# Side chains at a minibinder's interface with a Litoreibacter protein

The target is a regulator of ribonuclease activity B domain-containing protein from Litoreibacter, possibly a single domain of it.

Target sequence: MILRLLNSIAARFRKPLKLGSPAANKLVLVEIAEQGDDGSEERHVRHFAYPLRGPDAAGKHDAVELFAEAGLDVSDAQYRGGVMGEHYAAVADTEFDQLTDSLRDEFARIGWEYDGWECAVLKR

Starting design: MVIIRLREIGGKAYLMTVEVEDKDGKIEKYFSFFSKKHFDERIKITIEEVEEKYEFDGEPKYKFIFEKN

The two are predicted to dock like this:
Amino acid sequence: MILRLLNSIAARFRKPLKLGSPAANKLVLVEIAEQGDDGSEERHVRHFAYPLRGPDAAGKHDAVELFAEAGLDVSDAQYRGGVMGEHYAAVADTEFDQLTDSLRDEFARIGWEYDGWECAVLKR
Amino acid sequence: MVIIRLREIGGKAYLMTVEVEDKDGKIEKYFSFFSKKHFDERIKITIEEVEEKYEFDGEPKYKFIFEKN
């Protein structure tokens, strides 16, 4: 019984990290907090997505629309036929977690991969 | 000088910290979180943007640090 509980806890920690999930975002927030930045102020944020089947894969129009419908400023990611979307947002925010989680699911449906985000650090 | 720190997260992702010291000694930092399989693309984007955005005293120097976790 105790062994099953310990195995269940260990299995949760062994699950693959999904970029854009709230759990993955929390790992980034821990690192940002070590710099004195709690993630609560709006800052420049960039999101990346790439086609799973290589740079010539179809669906780039749909990928651009996914970022645009989310309210992001869209541009070419320059490599592998990817796209980039950017905005200003707080990253310690339920709405931010909902955005990244939704983008992850939506890109997957069109044969693309949401590949995380980057942001400025506001406290040095 | 440009310091690029990479910490492996969850076995499949990097958390990258970019620290840039410009010609005036001002230091700026940002974090980037991405899949290891896109490492080459994200590093190239980072280098291009750093060199476009910041002024350096001469050629910028890069230091890569891969942290253990």

The 69-residue binder pairs its third strand with the target's backbone at Trp117, Cys119 and Val121. Side chains from the binder's sheet meet the target helix running from Ala24 to Gln35, while its first helix and the preceding loop lie against target Phe48, Tyr50, Tyr79 and Asp115. All structures and outcomes here are computed predictions, untested by experiment. Each design is compared with the running best, initially the starting design.

## The loop before the binder's helix

H38N changes a loop histidine that rests against target Tyr50 and hydrogen-bonds to target Asp115. The design is expected to be a much stronger binder and becomes the running best. Asn38 keeps both interactions, touches target Tyr79 and adds a hydrogen bond to target Arg80. Nearby, binder Lys37 and Arg42 gain hydrogen bonds to target Tyr50 and Tyr79, respectively. The compact amide probably fits this polar network better than the ring does.

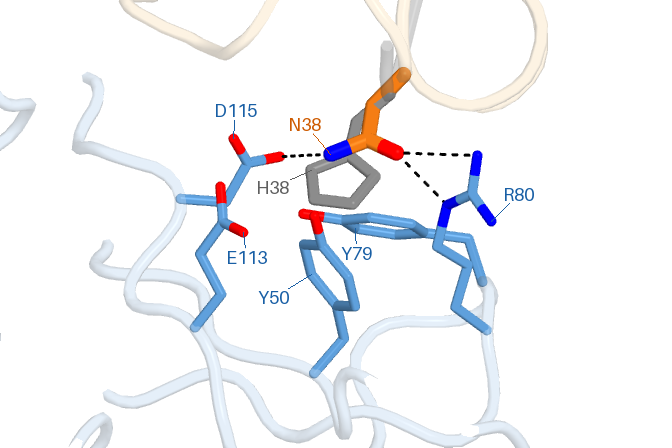
H38N, with the old side chain in gray, the new one in orange, and target Tyr50, Tyr79, Arg80 and Asp115 in blue. The close-ups each come from a single predicted structure, whose polar contacts are dashed; the text follows the consensus of the predictions, so the two can differ.

## The binder's sheet

R7Y replaces a first-strand arginine that forms a salt bridge with target Glu31. A weaker binder is expected. The tyrosine only grazes Glu31, suggesting that the ring cannot make up for the lost charge pair.

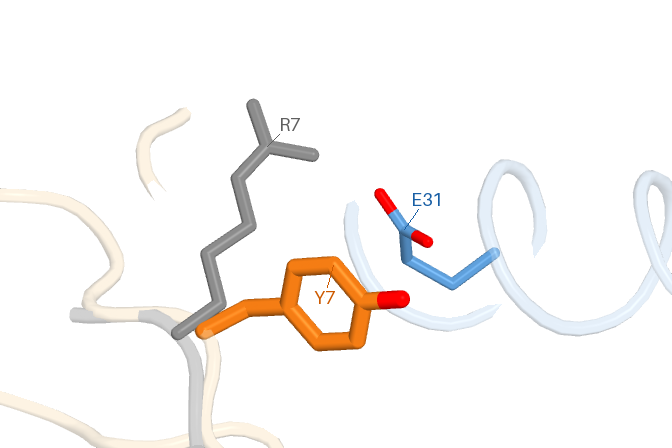
R7Y beside target Glu31.

S35V alters the end of the third strand, where the serine's backbone hydrogen-bonds to target Asp115. This design is expected to be a much weaker binder. It has no reliable predicted placement on the target, so contacts cannot explain the result. One possibility is that valine, which branches close to the backbone, fits poorly here.

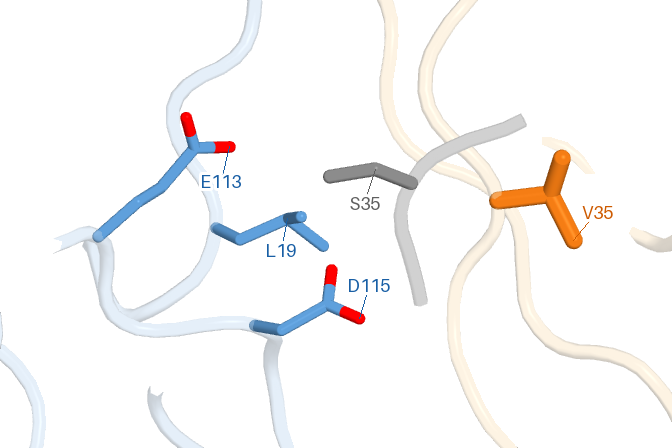
S35V laid onto the earlier design's pose, near target Leu19, Glu113 and Asp115.

F33Y adds a hydroxyl to a third-strand ring nestled among target Leu19, Ala24 and Val28. The result is expected to be a weaker binder. Tyr33 retains those neighbors and its backbone pairing with target Trp117, and even hydrogen-bonds to the backbone of target Gly20. Taking a hydroxyl out of water and into this nonpolar site may cost more than the bond repays.

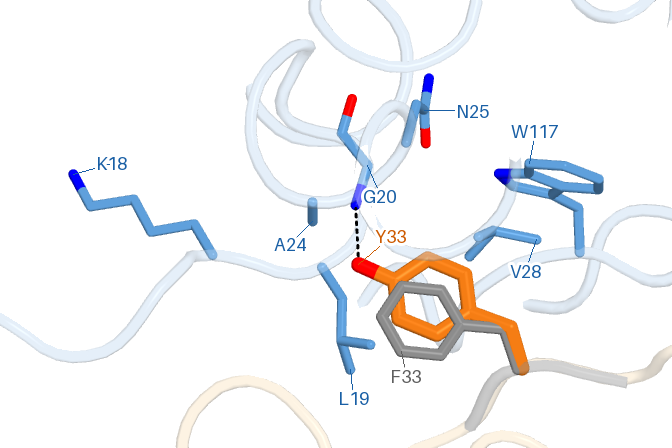
F33Y among target Leu19, Gly20, Ala24, Val28 and Trp117.

R7L puts an aliphatic side chain in place of the arginine paired with target Glu31. It is expected to make a weaker binder. Leu7 finds no lasting partner, the binder shifts, and binder Ile9 leaves target Leu17 and Leu27. Together with R7Y, this suggests that the salt bridge helps position the sheet in this background.

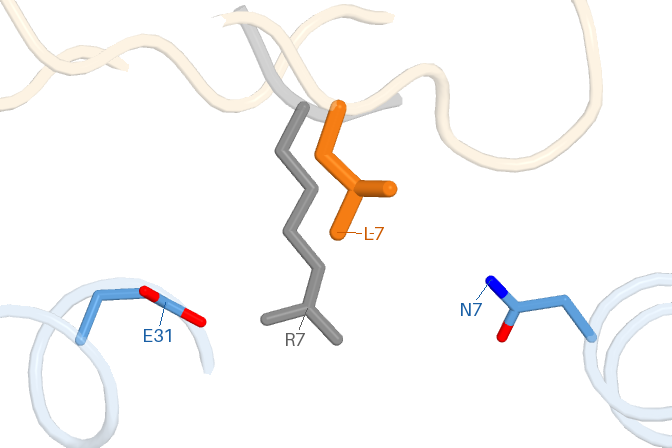
R7L with target Asn7 and Glu31.

K29W changes a third-strand lysine that hydrogen-bonds to target Gln35 and pairs its backbone with target Val121. The expectation is a weaker binder. Trp29 preserves the pairing and lies against target Val121 and Lys123, but the bond to Gln35 disappears. The added bulk seems a poor exchange for that polar contact.

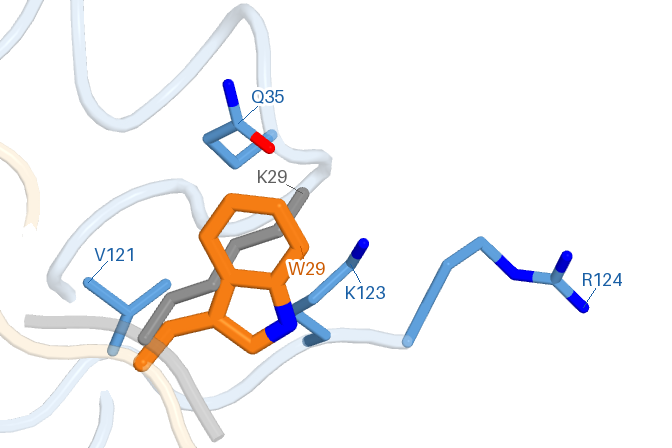
K29W near target Gln35, Val121 and Lys123.

F31D substitutes an acid for the third-strand phenylalanine that contacts target Glu31, Ile32, Gln35 and Val121. A much weaker binder is expected, and the modelled complex is too uncertain to show new contacts. A carboxylate here would probably be partly shielded from water and repelled by target Glu31.

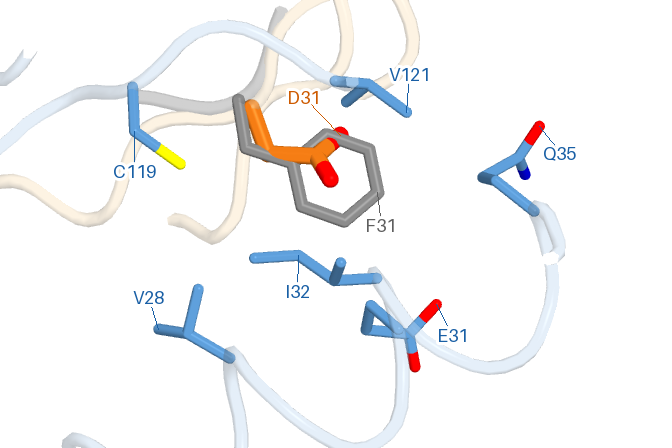
F31D laid onto the earlier design's pose, with target Glu31, Ile32, Gln35 and Val121.

F33R places a positive charge where the phenylalanine meets target Leu19, Ala24 and Val28. This too is expected to be a much weaker binder. No dependable arrangement emerges, plausibly because these hydrophobic side chains offer nothing to balance the charge. The running best still carries only H38N.

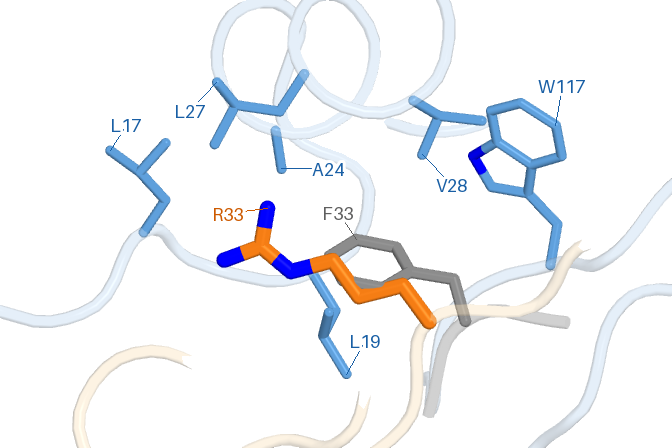
F33R with target Leu19, Ala24, Leu27, Val28 and Trp117.

## The binder's helix, third strand and interface rim

F33L/E49F changes both the phenylalanine facing target Leu19, Ala24 and Val28 and a helix glutamate that forms a salt bridge with target Arg46 while sitting near the like charge of target Glu118. The pair is expected to give a much stronger binder, and both mutations join the running best.

Leu33 keeps the hydrophobic neighbors and adds target Leu27, although its backbone bond to target Trp117 is no longer seen. Phe49 lies against target His44 and Arg46. Leucine may suit the nonpolar patch, and phenylalanine may replace charge repulsion with useful packing, but neither mutation can be credited separately.

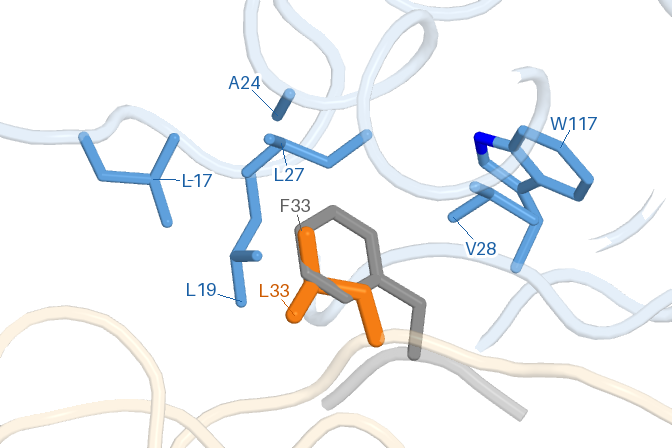
F33L among target Leu19, Ala24, Leu27 and Val28.

G10E gives a side chain to a loop glycine that has no consistent contact with the target. Expected binding is about the same, and the mutation is not kept. Glu10 merely brushes target Arg14, Pro16 and Leu17, probably too loosely to matter.

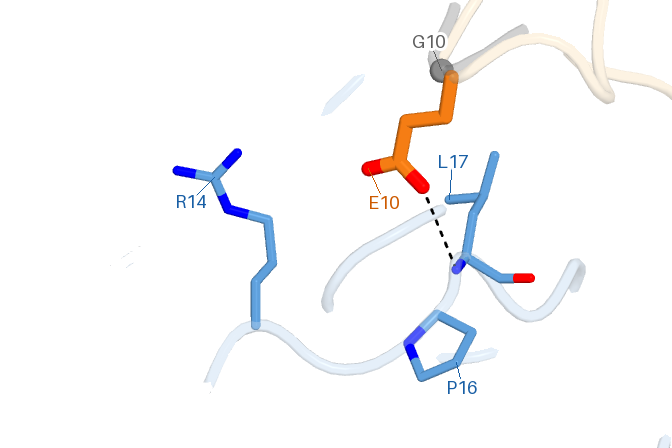
G10E near target Arg14, Pro16 and Leu17.

E41W replaces a helix glutamate that touches target Tyr50 and Tyr79 and forms a salt bridge with target Arg80. The design is expected to be a comparable binder, so the running best stands. Trp41 contacts the same residues without the charge pair. Either its packing compensates or the salt bridge contributes little.

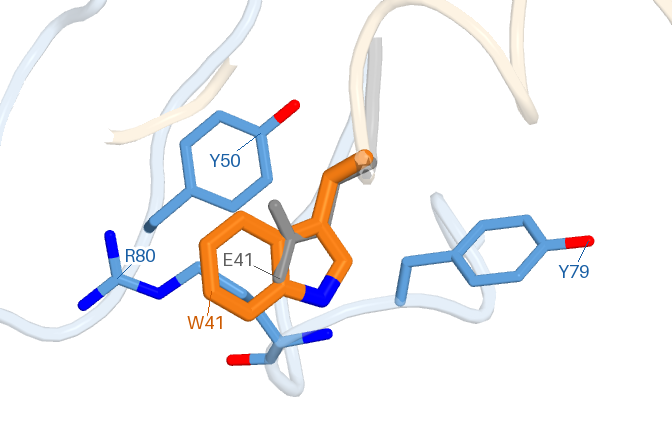
E41W with target Tyr50, Tyr79 and Arg80.

L33H/E41Q changes the leucine set against target Leu19, Ala24, Leu27 and Val28, and neutralizes the glutamate paired with target Arg80. Together they are expected to yield a weaker binder. His33 hydrogen-bonds to the backbone of target Trp117 but loses Ala24 and Leu27, while Gln41 touches target Tyr79 and Arg80 without a salt bridge. Earlier variants make polarity at binder position 33 a plausible cause, though this design does not separate the mutations.

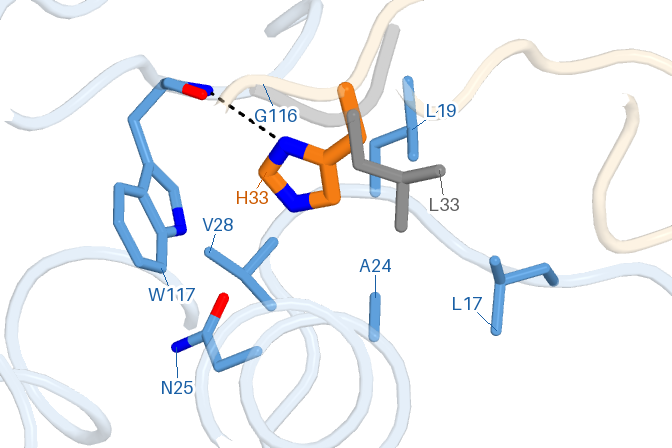
L33H with target Leu19, Ala24, Val28, Gly116 and Trp117.

F49R swaps the helix ring resting on target His44 and Arg46 for arginine. It is expected to be a weaker binder than the running best. Arg49 reaches target Met84 but gives up the ring's contacts and brings its charge close to Arg46. With both Arg46 and Glu118 nearby on the target, either charge may meet repulsion that a neutral ring avoids.

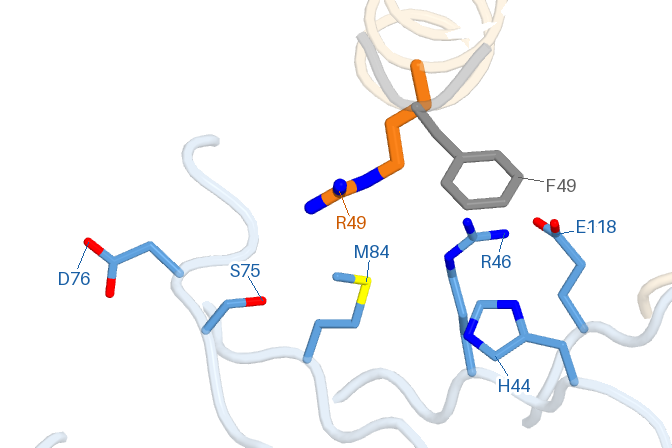
F49R near target His44, Arg46, Met84 and Glu118.

E48K reverses the charge of a helix residue that hydrogen-bonds to target Tyr79. Predicted binding is essentially unchanged, and the glutamate stays. Lys48 makes no persistent contact, so that hydrogen bond appears dispensable.

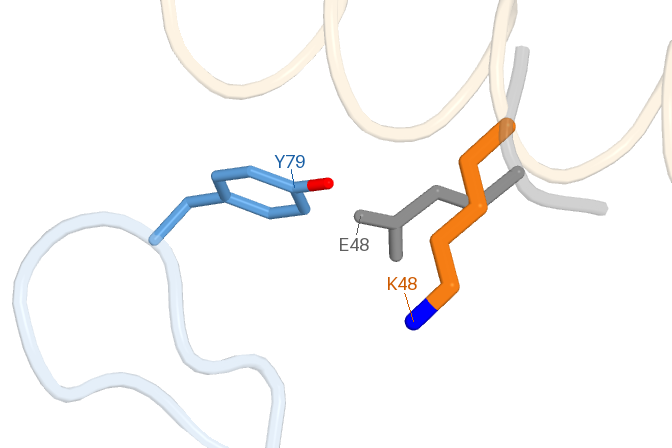
E48K beside target Tyr79.

## Along the paired strands

F31A trims the phenylalanine lying against target Glu31, Ile32, Gln35 and Val121 to a methyl group. The design is expected to be a stronger binder and becomes the running best. Ala31 keeps only the backbone pairing with target Cys119, while binder Leu15 gains contact with target Val28 and binder Thr17 with target Glu31.

A small neutral residue may let the sheet settle against the target helix, which would point to charge, more than loss of the ring, as the problem with F31D. Binder Arg7 also loses its salt bridge, so that pair is not essential in every background.

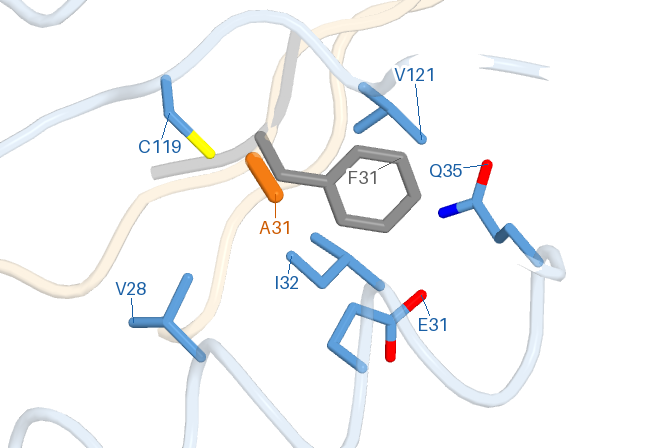
F31A with target Val28, Glu31, Ile32, Cys119 and Val121.

S35F/E48K replaces the strand serine, now hydrogen-bonded to target Glu113 and Asp115, and the helix glutamate, now without a regular partner. An about equally strong binder is expected, and neither mutation is carried forward. Phe35 keeps the backbone bond to Asp115 and leans on target Leu19, Glu113 and Asp115, while Lys48 skims target Gln78. Packing may offset the lost side-chain hydrogen bonds. Size alone thus seems unlikely to explain S35V, although the backgrounds differ.

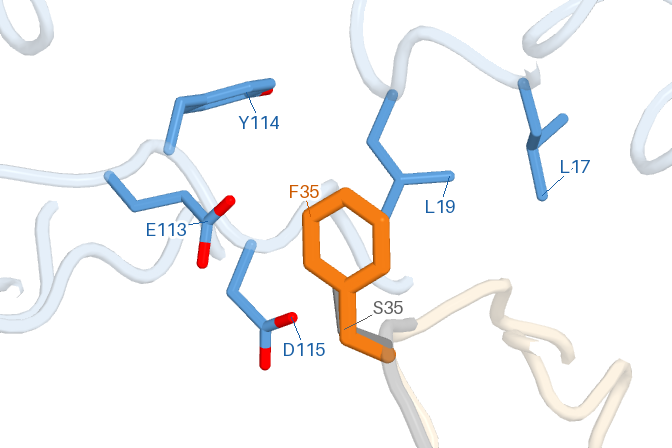
S35F near target Leu19, Glu113 and Asp115.

## The whole interface

The best design overall carries F31A/F33L/H38N/E49F. It is expected to be a much stronger binder than the starting design, and its interface is predicted with confidence.

Final sequence: MVIIRLREIGGKAYLMTVEVEDKDGKIEKYASLFSKKNFDERIKITIEFVEEKYEFDGEPKYKFIFEKN

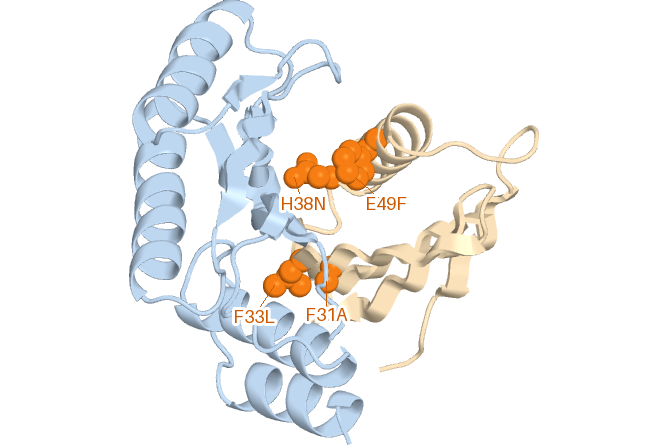
The final complex, with the target in pale blue, the binder in pale orange and the side chains that differ from the start as orange spheres.

The predictions favor a binder strand that pairs with target Cys119 and Val121 and presents nonpolar side chains to the adjacent helix. Alanine is preferred at binder position 31, and position 33 calls for a hydrophobic residue such as leucine against target Leu19, Ala24 and Leu27. An acid at 31 and polar or charged groups at 33 are disfavored.

Around target Tyr50, Glu113 and Asp115, the predictions favor a polar network of binder Ser35, Lys37, Asn38 and Arg42, with the clearest evidence for the compact amide at 38. On the binder's helix, Ile45 covers target Phe48 and Tyr79, and a neutral aromatic at 49 suits target His44 and Arg46.

Binder positions 10, 41 and 48 appear more tolerant. Elsewhere on the binder, the predictions favor keeping Arg7 and Lys29 and avoiding valine at 35 and arginine at 49.